User: The target is a DUF1311 domain-containing protein from Cyanobacteriota. How does the starting minibinder sit on it?

Target: MQWDQSILGITALLIGSAMYLNVPTQAQSNRPPIDNQPSNIKIDCQNPRSQFDLNFCAAERVKTAEQQLNQAYQRAIAKFKGTPQEAQLIAAQSAWTKFRDADCAFVRDRFKGGSMAPMVYSSCIARLSQQRRQELLSYLTETGL

Starting binder: DDLEDELDQLYEDYLEFLEFIEENPDFFGDDSDDDDDNDAIIEAMKQFFLQEFQELIEQLESQ

Predicted starting complex, target first:
């Protein structure tokens, strides 16, 4: 790409977008904040400061979505325990998990080499896990999920 | 030139992001009826792209 000609176009994009955003006046790299030992979380997901923060927060949403999915799955397994449907549900969940991971890798790879690819992957995982949770809950005749 | 390659990649990533959002306008939202979090995430990503553009362009212009 010839950047001499494109610099004028990119400069116009930067000026137009900067007027709509609440960004510090000093230019800062989109580097992650300095984190100490893993026992301390310094990222505020209500006020992310970088793409790294957004990636981290999406990963935290995955943990929640997977915990909720596992809870729904354990309830469904318990309902069908001792029936032929128990083994079928175990196999279905295993196949679904492989599908989820592969499908989200396909979606993520549209952004390969970019700093947002982890967020795309994590957001995809969370969305599909939330959808699967609802499907598993629909197999139950009792309320309480 | 390494900086020009980085600018090319960042520009392509930005265009792919914009196209992806057009195709998937609620991709980053949860199950909430209020889509404000999704829009805020998209705007934050746009701002972070633009900040990175500005830094690379300034480095390229300083060569």
């Amino acid at each position: 790409m010839q950047w001499d000609q494109s610099i004028l176009g990119i400069t116009a994009l930067l000026i137009g977008s900067a007027m709509y955003l609440n960004v510090p006046t000093q230019a800062q790299s989109n580097r992650p904040p300095i984190d100490n030992q893993p026992s301390n979380i310094k990222i505020d997901c209500q006020n992310p400061r970088s793409q790294f923060d957004l990636n981290f927060c999406a990963a935290e949403r995955v943990k929640t979505a997977e915990q909720q999915l596992n809870q729904a799955y354990q309830r469904a397994i318990a309902k069908f325990k001792g029936t032929p449907q128990e083994a079928q549900l175990i196999a279905a969940q295993s196949a679904w998990t492989k599908f989820r991971d592969a499908d989200c890798a396909f979606v993520r790879d549209r952004f390969k080499g970019g700093s947002m690819a982890p967020m795309v992957y994590s957001s995809c995982i969370a969305r599909l896990s939330q959808q699967r949770r609802q499907e598993l809950l629909s197999y139950l005749t009792e309320t309480g999920l | 030139d390494d900086l020009e390659d980085e600018l090319d990649q960042l520009y392509e990533d930005y265009l792919e992001f914009l196209e992806f959002i057009e195709e998937n306008p609620d991709f980053f939202g949860d199950d909430s009826d209020d889509d404000d979090d999704n829009d805020a995430i998209i705007e934050a990503m746009k701002q972070f792209f633009l900040q990175e553009f500005q830094e690379l362009i300034e480095q390229l212009e300083s060569q």

Reply: It uses two helices and the loop between them. The first helix meets target Trp3, Arg110, Phe111 and Met116. The loop's Phe27 and Phe28 lie against the target helix around Ser123, and the second helix reaches target Leu54, Met116 and the N-terminal region. All structures and outcomes here are computed, not measured.

User: The first step changes the binder's loop with Gly29→Ala and Asp30→Phe. Neither original residue has a steady target contact. What happens?

Reply: Computed binding goes up, and this becomes the reference, the design to beat. The pose shifts and Phe30 packs against target Arg61, Ser123, Ala126 and Arg127, while Ala29 makes no lasting contact. A ring lying along arginine side chains is a plausible reason, though the changes aren't separated.

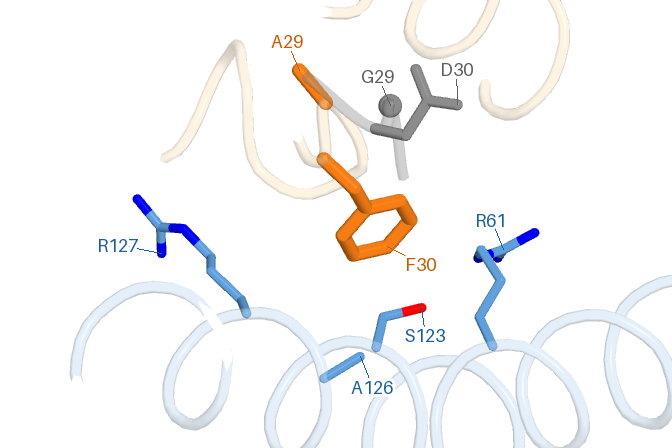
Asp30→Phe and Gly29→Ala near target Arg61, Ser123, Ala126 and Arg127, with old side chains gray, new ones orange and target residues blue. Only one of the repeated predictions is pictured each time, with dashes for its possible hydrogen bonds; the description keeps to bonds found in a majority of the models.

User: What about Phe48→Tyr with Glu52→Gln in the second helix? Phe48 rests on target Arg49, Ser50, Gln51 and Leu54, and Glu52 grazes target Ser115.

Reply: The pair is expected to hurt. Tyr48 keeps only target Gln51 and Leu54, and Gln52 brushes target Gln51. The added hydroxyl may fit poorly, but either change could be responsible.

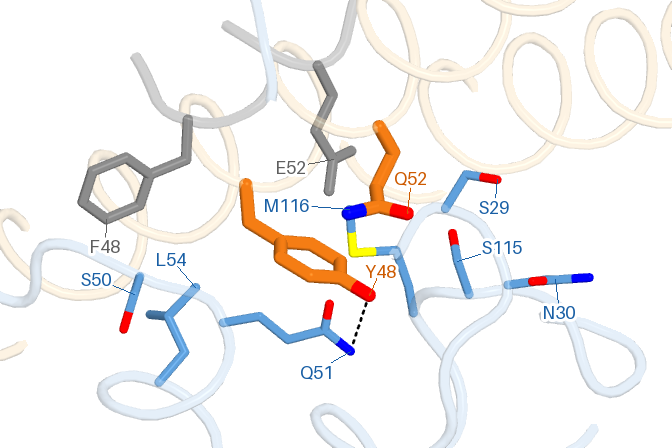
Phe48→Tyr and Glu52→Gln near target Ser50, Gln51, Leu54 and Ser115.

User: And Tyr11→Asp with Leu15→Pro in the first helix? Tyr11 leans on target Trp3, while Leu15 has no stable contact.

Reply: That is a predicted loss. The binder adopts a different pose, with neither new residue engaging the target. Aspartate cannot replace aromatic packing, and proline disrupts a helix's backbone hydrogen bonds, so both may contribute.

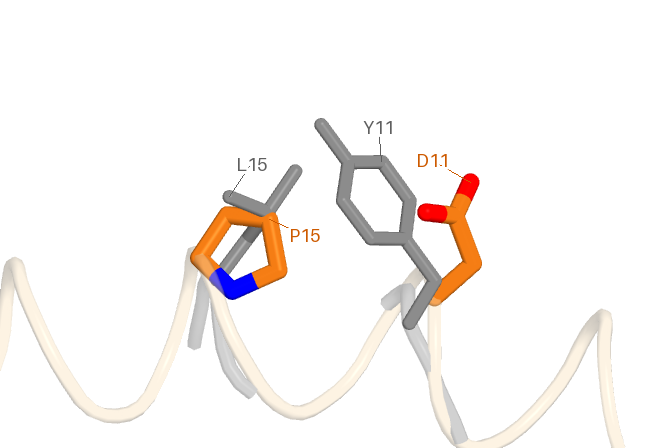
Tyr11→Asp and Leu15→Pro, with the old binder laid onto the new pose and no target residue close enough to draw.

User: Next are Leu7→Pro and Glu16→Leu in that helix. Leu7 has no steady contact in the reference. Glu16 touches target Phe111 and forms a salt bridge with target Arg110.

Reply: This variant comes out behind in the prediction. Leu16 retains only target Phe111, and binder Tyr11 leaves target Trp3. The missing salt bridge or a helix strained by proline could explain it.

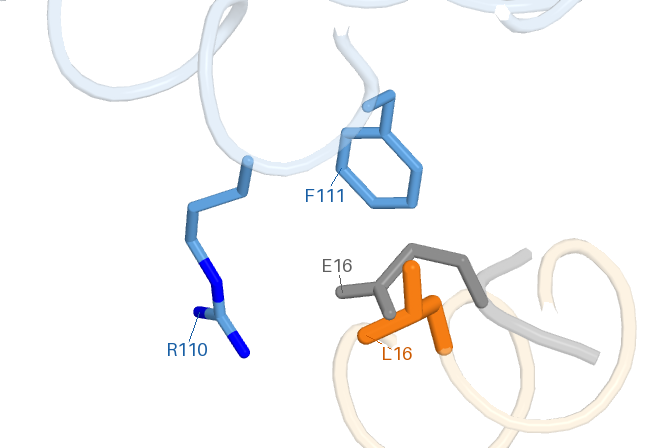
Glu16→Leu beside target Arg110 and Phe111.

User: What does Phe30→His do alone? That loop residue covers target Arg61, Ser123, Ala126 and Arg127.

Reply: Computed binding holds about level, so the reference keeps Phe30. His30 touches only target Arg61. The broader packing therefore seems dispensable, and a flat ring beside that arginine may be enough.

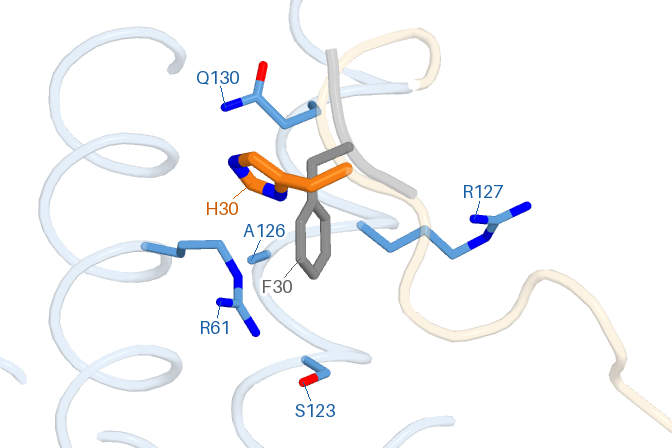
Phe30→His near target Arg61, Ser123, Ala126 and Arg127.

User: Suppose Asp13→Glu in the first helix accompanies Phe48→Leu. Asp13 has no steady contact, and Phe48 spans target Arg49, Ser50, Gln51 and Leu54.

Reply: The prediction is essentially unchanged, and neither change is kept. Glu13 reaches target Gly114 and hydrogen-bonds to the backbone of target Ser115 and Met116, while Leu48 holds only target Ser50 and Leu54. Opposing effects may be cancelling.

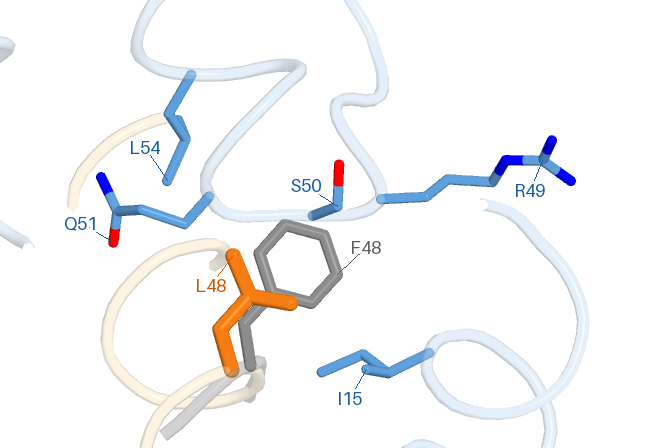
Phe48→Leu near target Arg49, Ser50, Gln51 and Leu54, with the old binder laid onto the new pose.

User: How about Phe27→Trp in the loop and Phe49→Asn in the second helix? Phe27 sits against target Val120, Ser123, Cys124 and Arg127, and Phe49 against target Met116.

Reply: Computed binding goes down sharply, and no reliable pose emerges from which to read contacts. Tryptophan may be too bulky, or asparagine may remove needed hydrophobic packing.

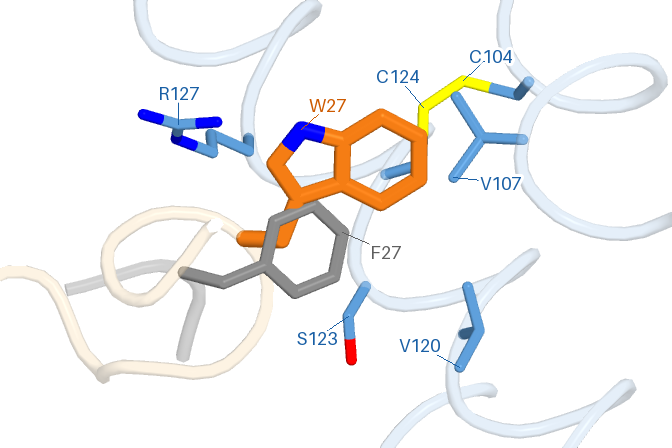
Phe27→Trp near target Val107, Val120, Ser123, Cys124 and Arg127, with the variant laid onto the earlier design's pose.

User: Now take Glu16→Trp and Glu58→Met. Glu16 pairs with target Arg110 and touches target Phe111. Glu58, in the second helix, has no lasting contact.

Reply: The predicted loss is large, and the binder's placement becomes uncertain. Tryptophan cannot form the salt bridge, which is a likely cause, although Met58 could contribute.

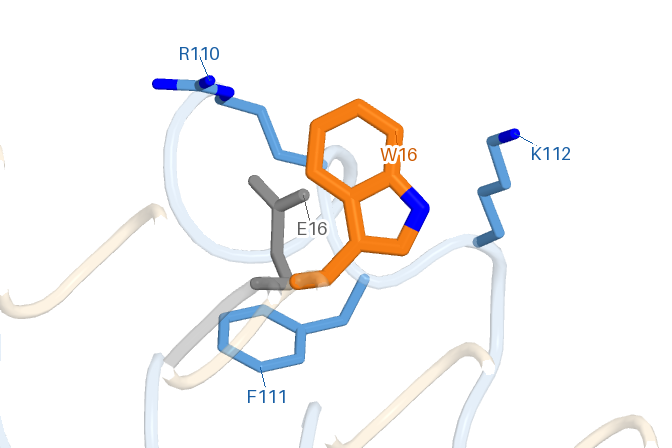
Glu16→Trp near target Arg110, Phe111 and Lys112.

User: What of Glu6→Gln, at a first-helix position with no steady target contact?

Reply: It is neutral in the prediction and isn't kept. The pose shifts, but Gln6 also stays unengaged, so this charge seems to matter little.

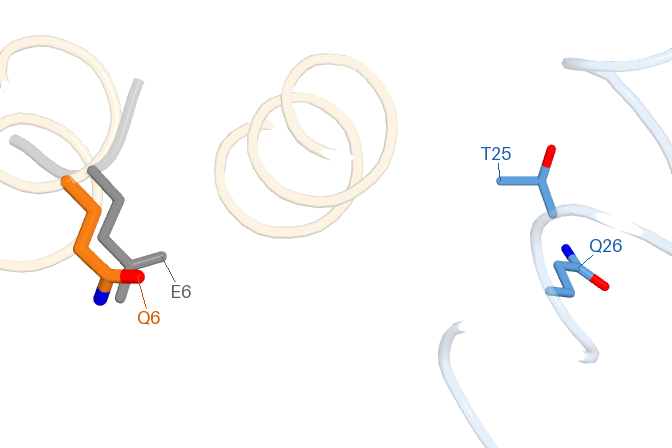
Glu6→Gln near target Thr25 and Gln26.

User: And Glu55→Ala in the second helix, where the glutamate likewise lacks a stable contact?

Reply: Computed binding hardly moves, so the reference stands. Ala55 finds no partner, and binder Glu4 picks up target Trp3 to no evident benefit.

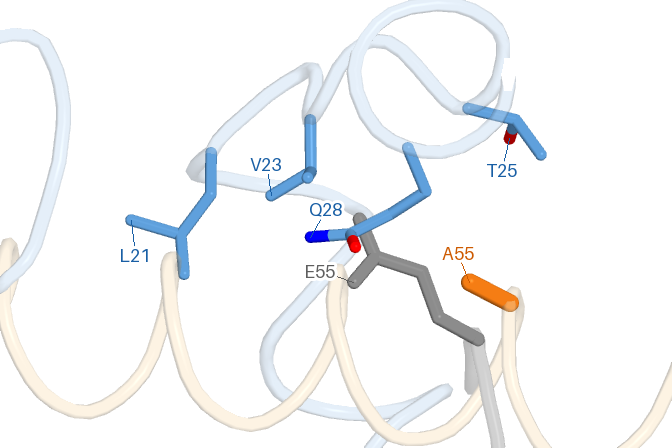
Glu55→Ala near target Leu21, Val23, Thr25 and Gln28.

User: What happens with Asp13→Glu by itself? The aspartate still has no steady hold on the target.

Reply: It is predicted to boost binding greatly and becomes the reference. Glu13 packs against target Phe111, Gly114 and Met116 and hydrogen-bonds to the backbone of target Ser115 and Met116. The extra methylene probably brings its carboxylate within reach of those backbone NH groups. This also suggests that Leu48 offset the benefit earlier.

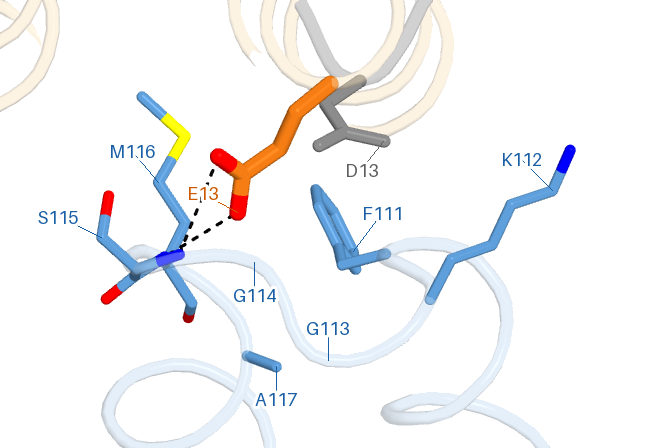
Asp13→Glu beside target Phe111, Gly114, Ser115 and Met116.

User: What about reversing a charge with Glu16→Lys? Glu16 still contacts target Phe111 and bridges to target Arg110.

Reply: This is expected to hurt badly. Lys16 keeps only target Phe111, and binder Asp8 and Phe53 lose their contacts with target Trp3. Lysine probably repels the arginine. Every replacement tried here removes the acid, and this one implicates the position without a second change.

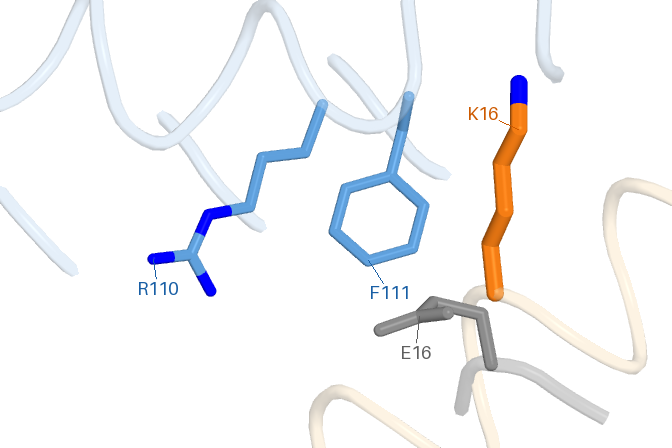
Glu16→Lys beside target Arg110 and Phe111.

User: And Asp35→Pro, in the second helix? Asp35 has no steady target contact.

Reply: The prediction stays about the same, and Asp35 remains. Pro35 makes no stable contact either. It lies near the helix's beginning, where proline is often tolerated.

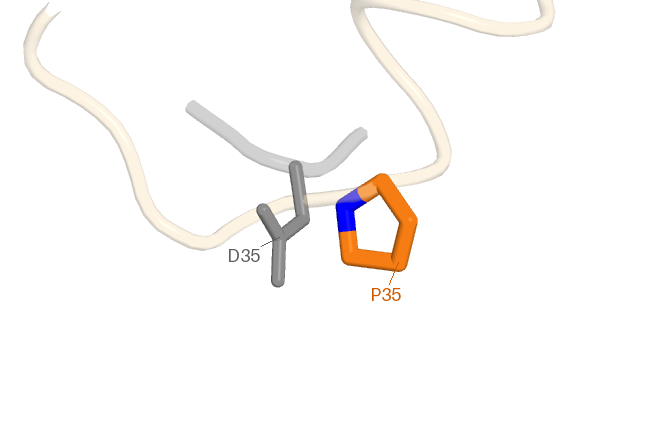
Asp35→Pro, with no target residue close enough to draw.

User: How does Phe49→Tyr fare? In the current reference, this second-helix residue rests on target Leu14.

Reply: It falls far behind in the prediction. Tyr49 lies against target Met116, while binder Glu13 and Phe17 lose their packing there. The hydroxyl may disturb that cluster. Both tyrosine and the earlier asparagine add polarity, which this position seems to tolerate poorly.

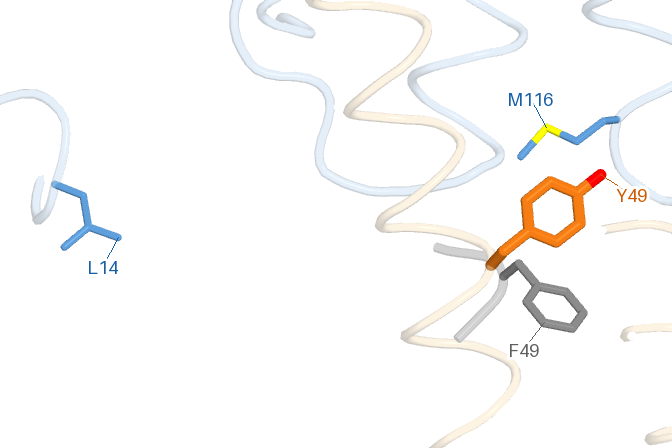
Phe49→Tyr near target Leu14 and Met116.

User: Consider Gln9→Lys in the first helix with Glu52→Asp in the second. Gln9 has no lasting contact, and Glu52 only skims target Ser115.

Reply: Together they give a predicted gain and become the reference. Neither new residue engages the target steadily, so their own contacts don't explain it. Binder Glu13 adds a hydrogen bond to target Ser115, perhaps an indirect benefit of either change.

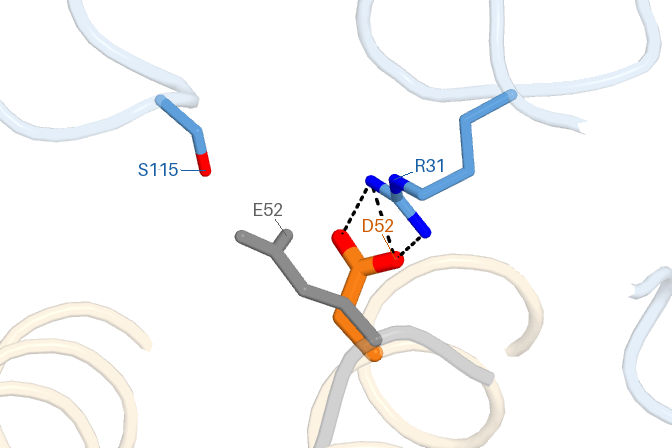
Glu52→Asp near target Arg31 and Ser115.

User: What about Glu13→Tyr with Glu55→Trp? Glu13 packs along target Gly114 to Met116 and hydrogen-bonds to Ser115 and Met116 there. Glu55 has no steady partner.

Reply: The combination is predicted to diminish binding. Tyr13 still hydrogen-bonds to that loop's backbone, and Trp55 meets target Arg31 and Pro32. However, the pose shifts, and binder Asp8, Tyr11 and Phe53 all lose target Trp3. Either bulky residue might cause that displacement.

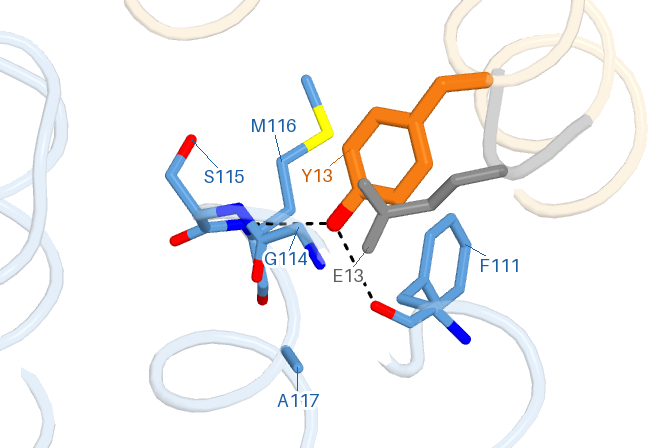
Glu13→Tyr near target Phe111, Gly114, Ser115 and Met116.

User: And Glu13→Asp alone, starting from those same hydrogen bonds to target Ser115 and Met116?

Reply: Computed binding goes down. Asp13 only grazes the site and loses the hydrogen bonds. The charge is identical, so reach is the likely difference.

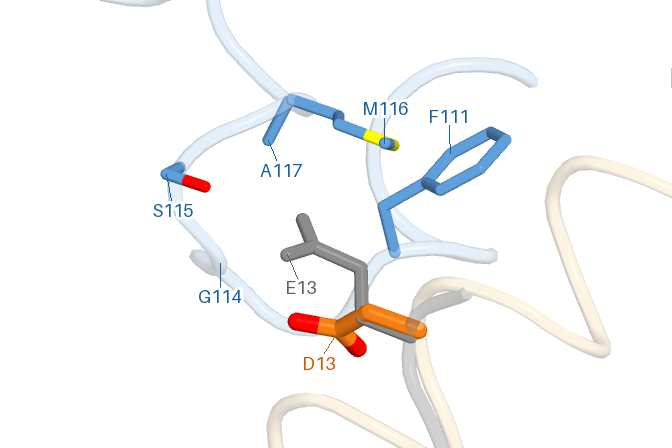
Glu13→Asp near target Phe111, Gly114, Ser115 and Met116.

User: Which design is best overall?

Reply: The one carrying Gln9→Lys, Asp13→Glu, Gly29→Ala, Asp30→Phe and Glu52→Asp. It comes out far ahead of the start in the prediction, with a confidently modelled interface.

Final binder: DDLEDELDKLYEEYLEFLEFIEENPDFFAFDSDDDDDNDAIIEAMKQFFLQDFQELIEQLESQ

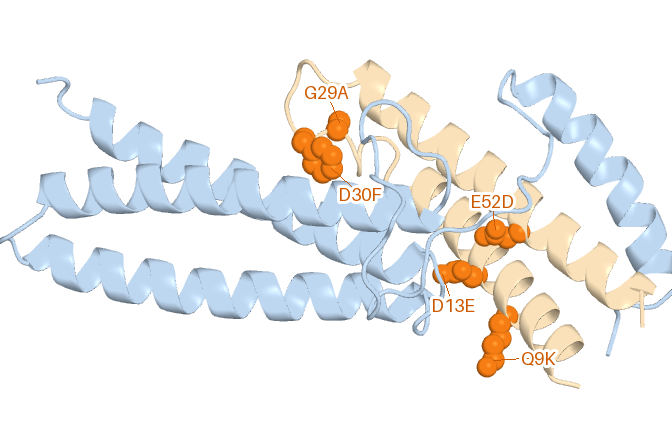
The final complex, with the target pale blue, the binder pale orange and side chains that differ from the start as orange spheres.

User: So what does this target want from a binder?

Reply: The predictions favor two acids on the binder's first helix: glutamate at 13, long enough to reach the backbone of target Ser115 and Met116, and glutamate at 16, paired with target Arg110.

Aromatic packing surrounds them. Binder Phe17 and Phe20 cover target Phe111, though neither is varied here. Phenylalanine is favored at binder 49, and with less certainty at 27, against target Val120, and 48, against target Leu54. Binder 30 accepts phenylalanine or histidine beside target Arg61. Contact with target Trp3, through binder Asp8, Tyr11 and Phe53, also looks worth preserving.

The predictions argue against shortening Glu13, removing the acid at 16 or making 49 polar. Prolines within the first helix and added tryptophans are suspect too, although each appears only alongside another change.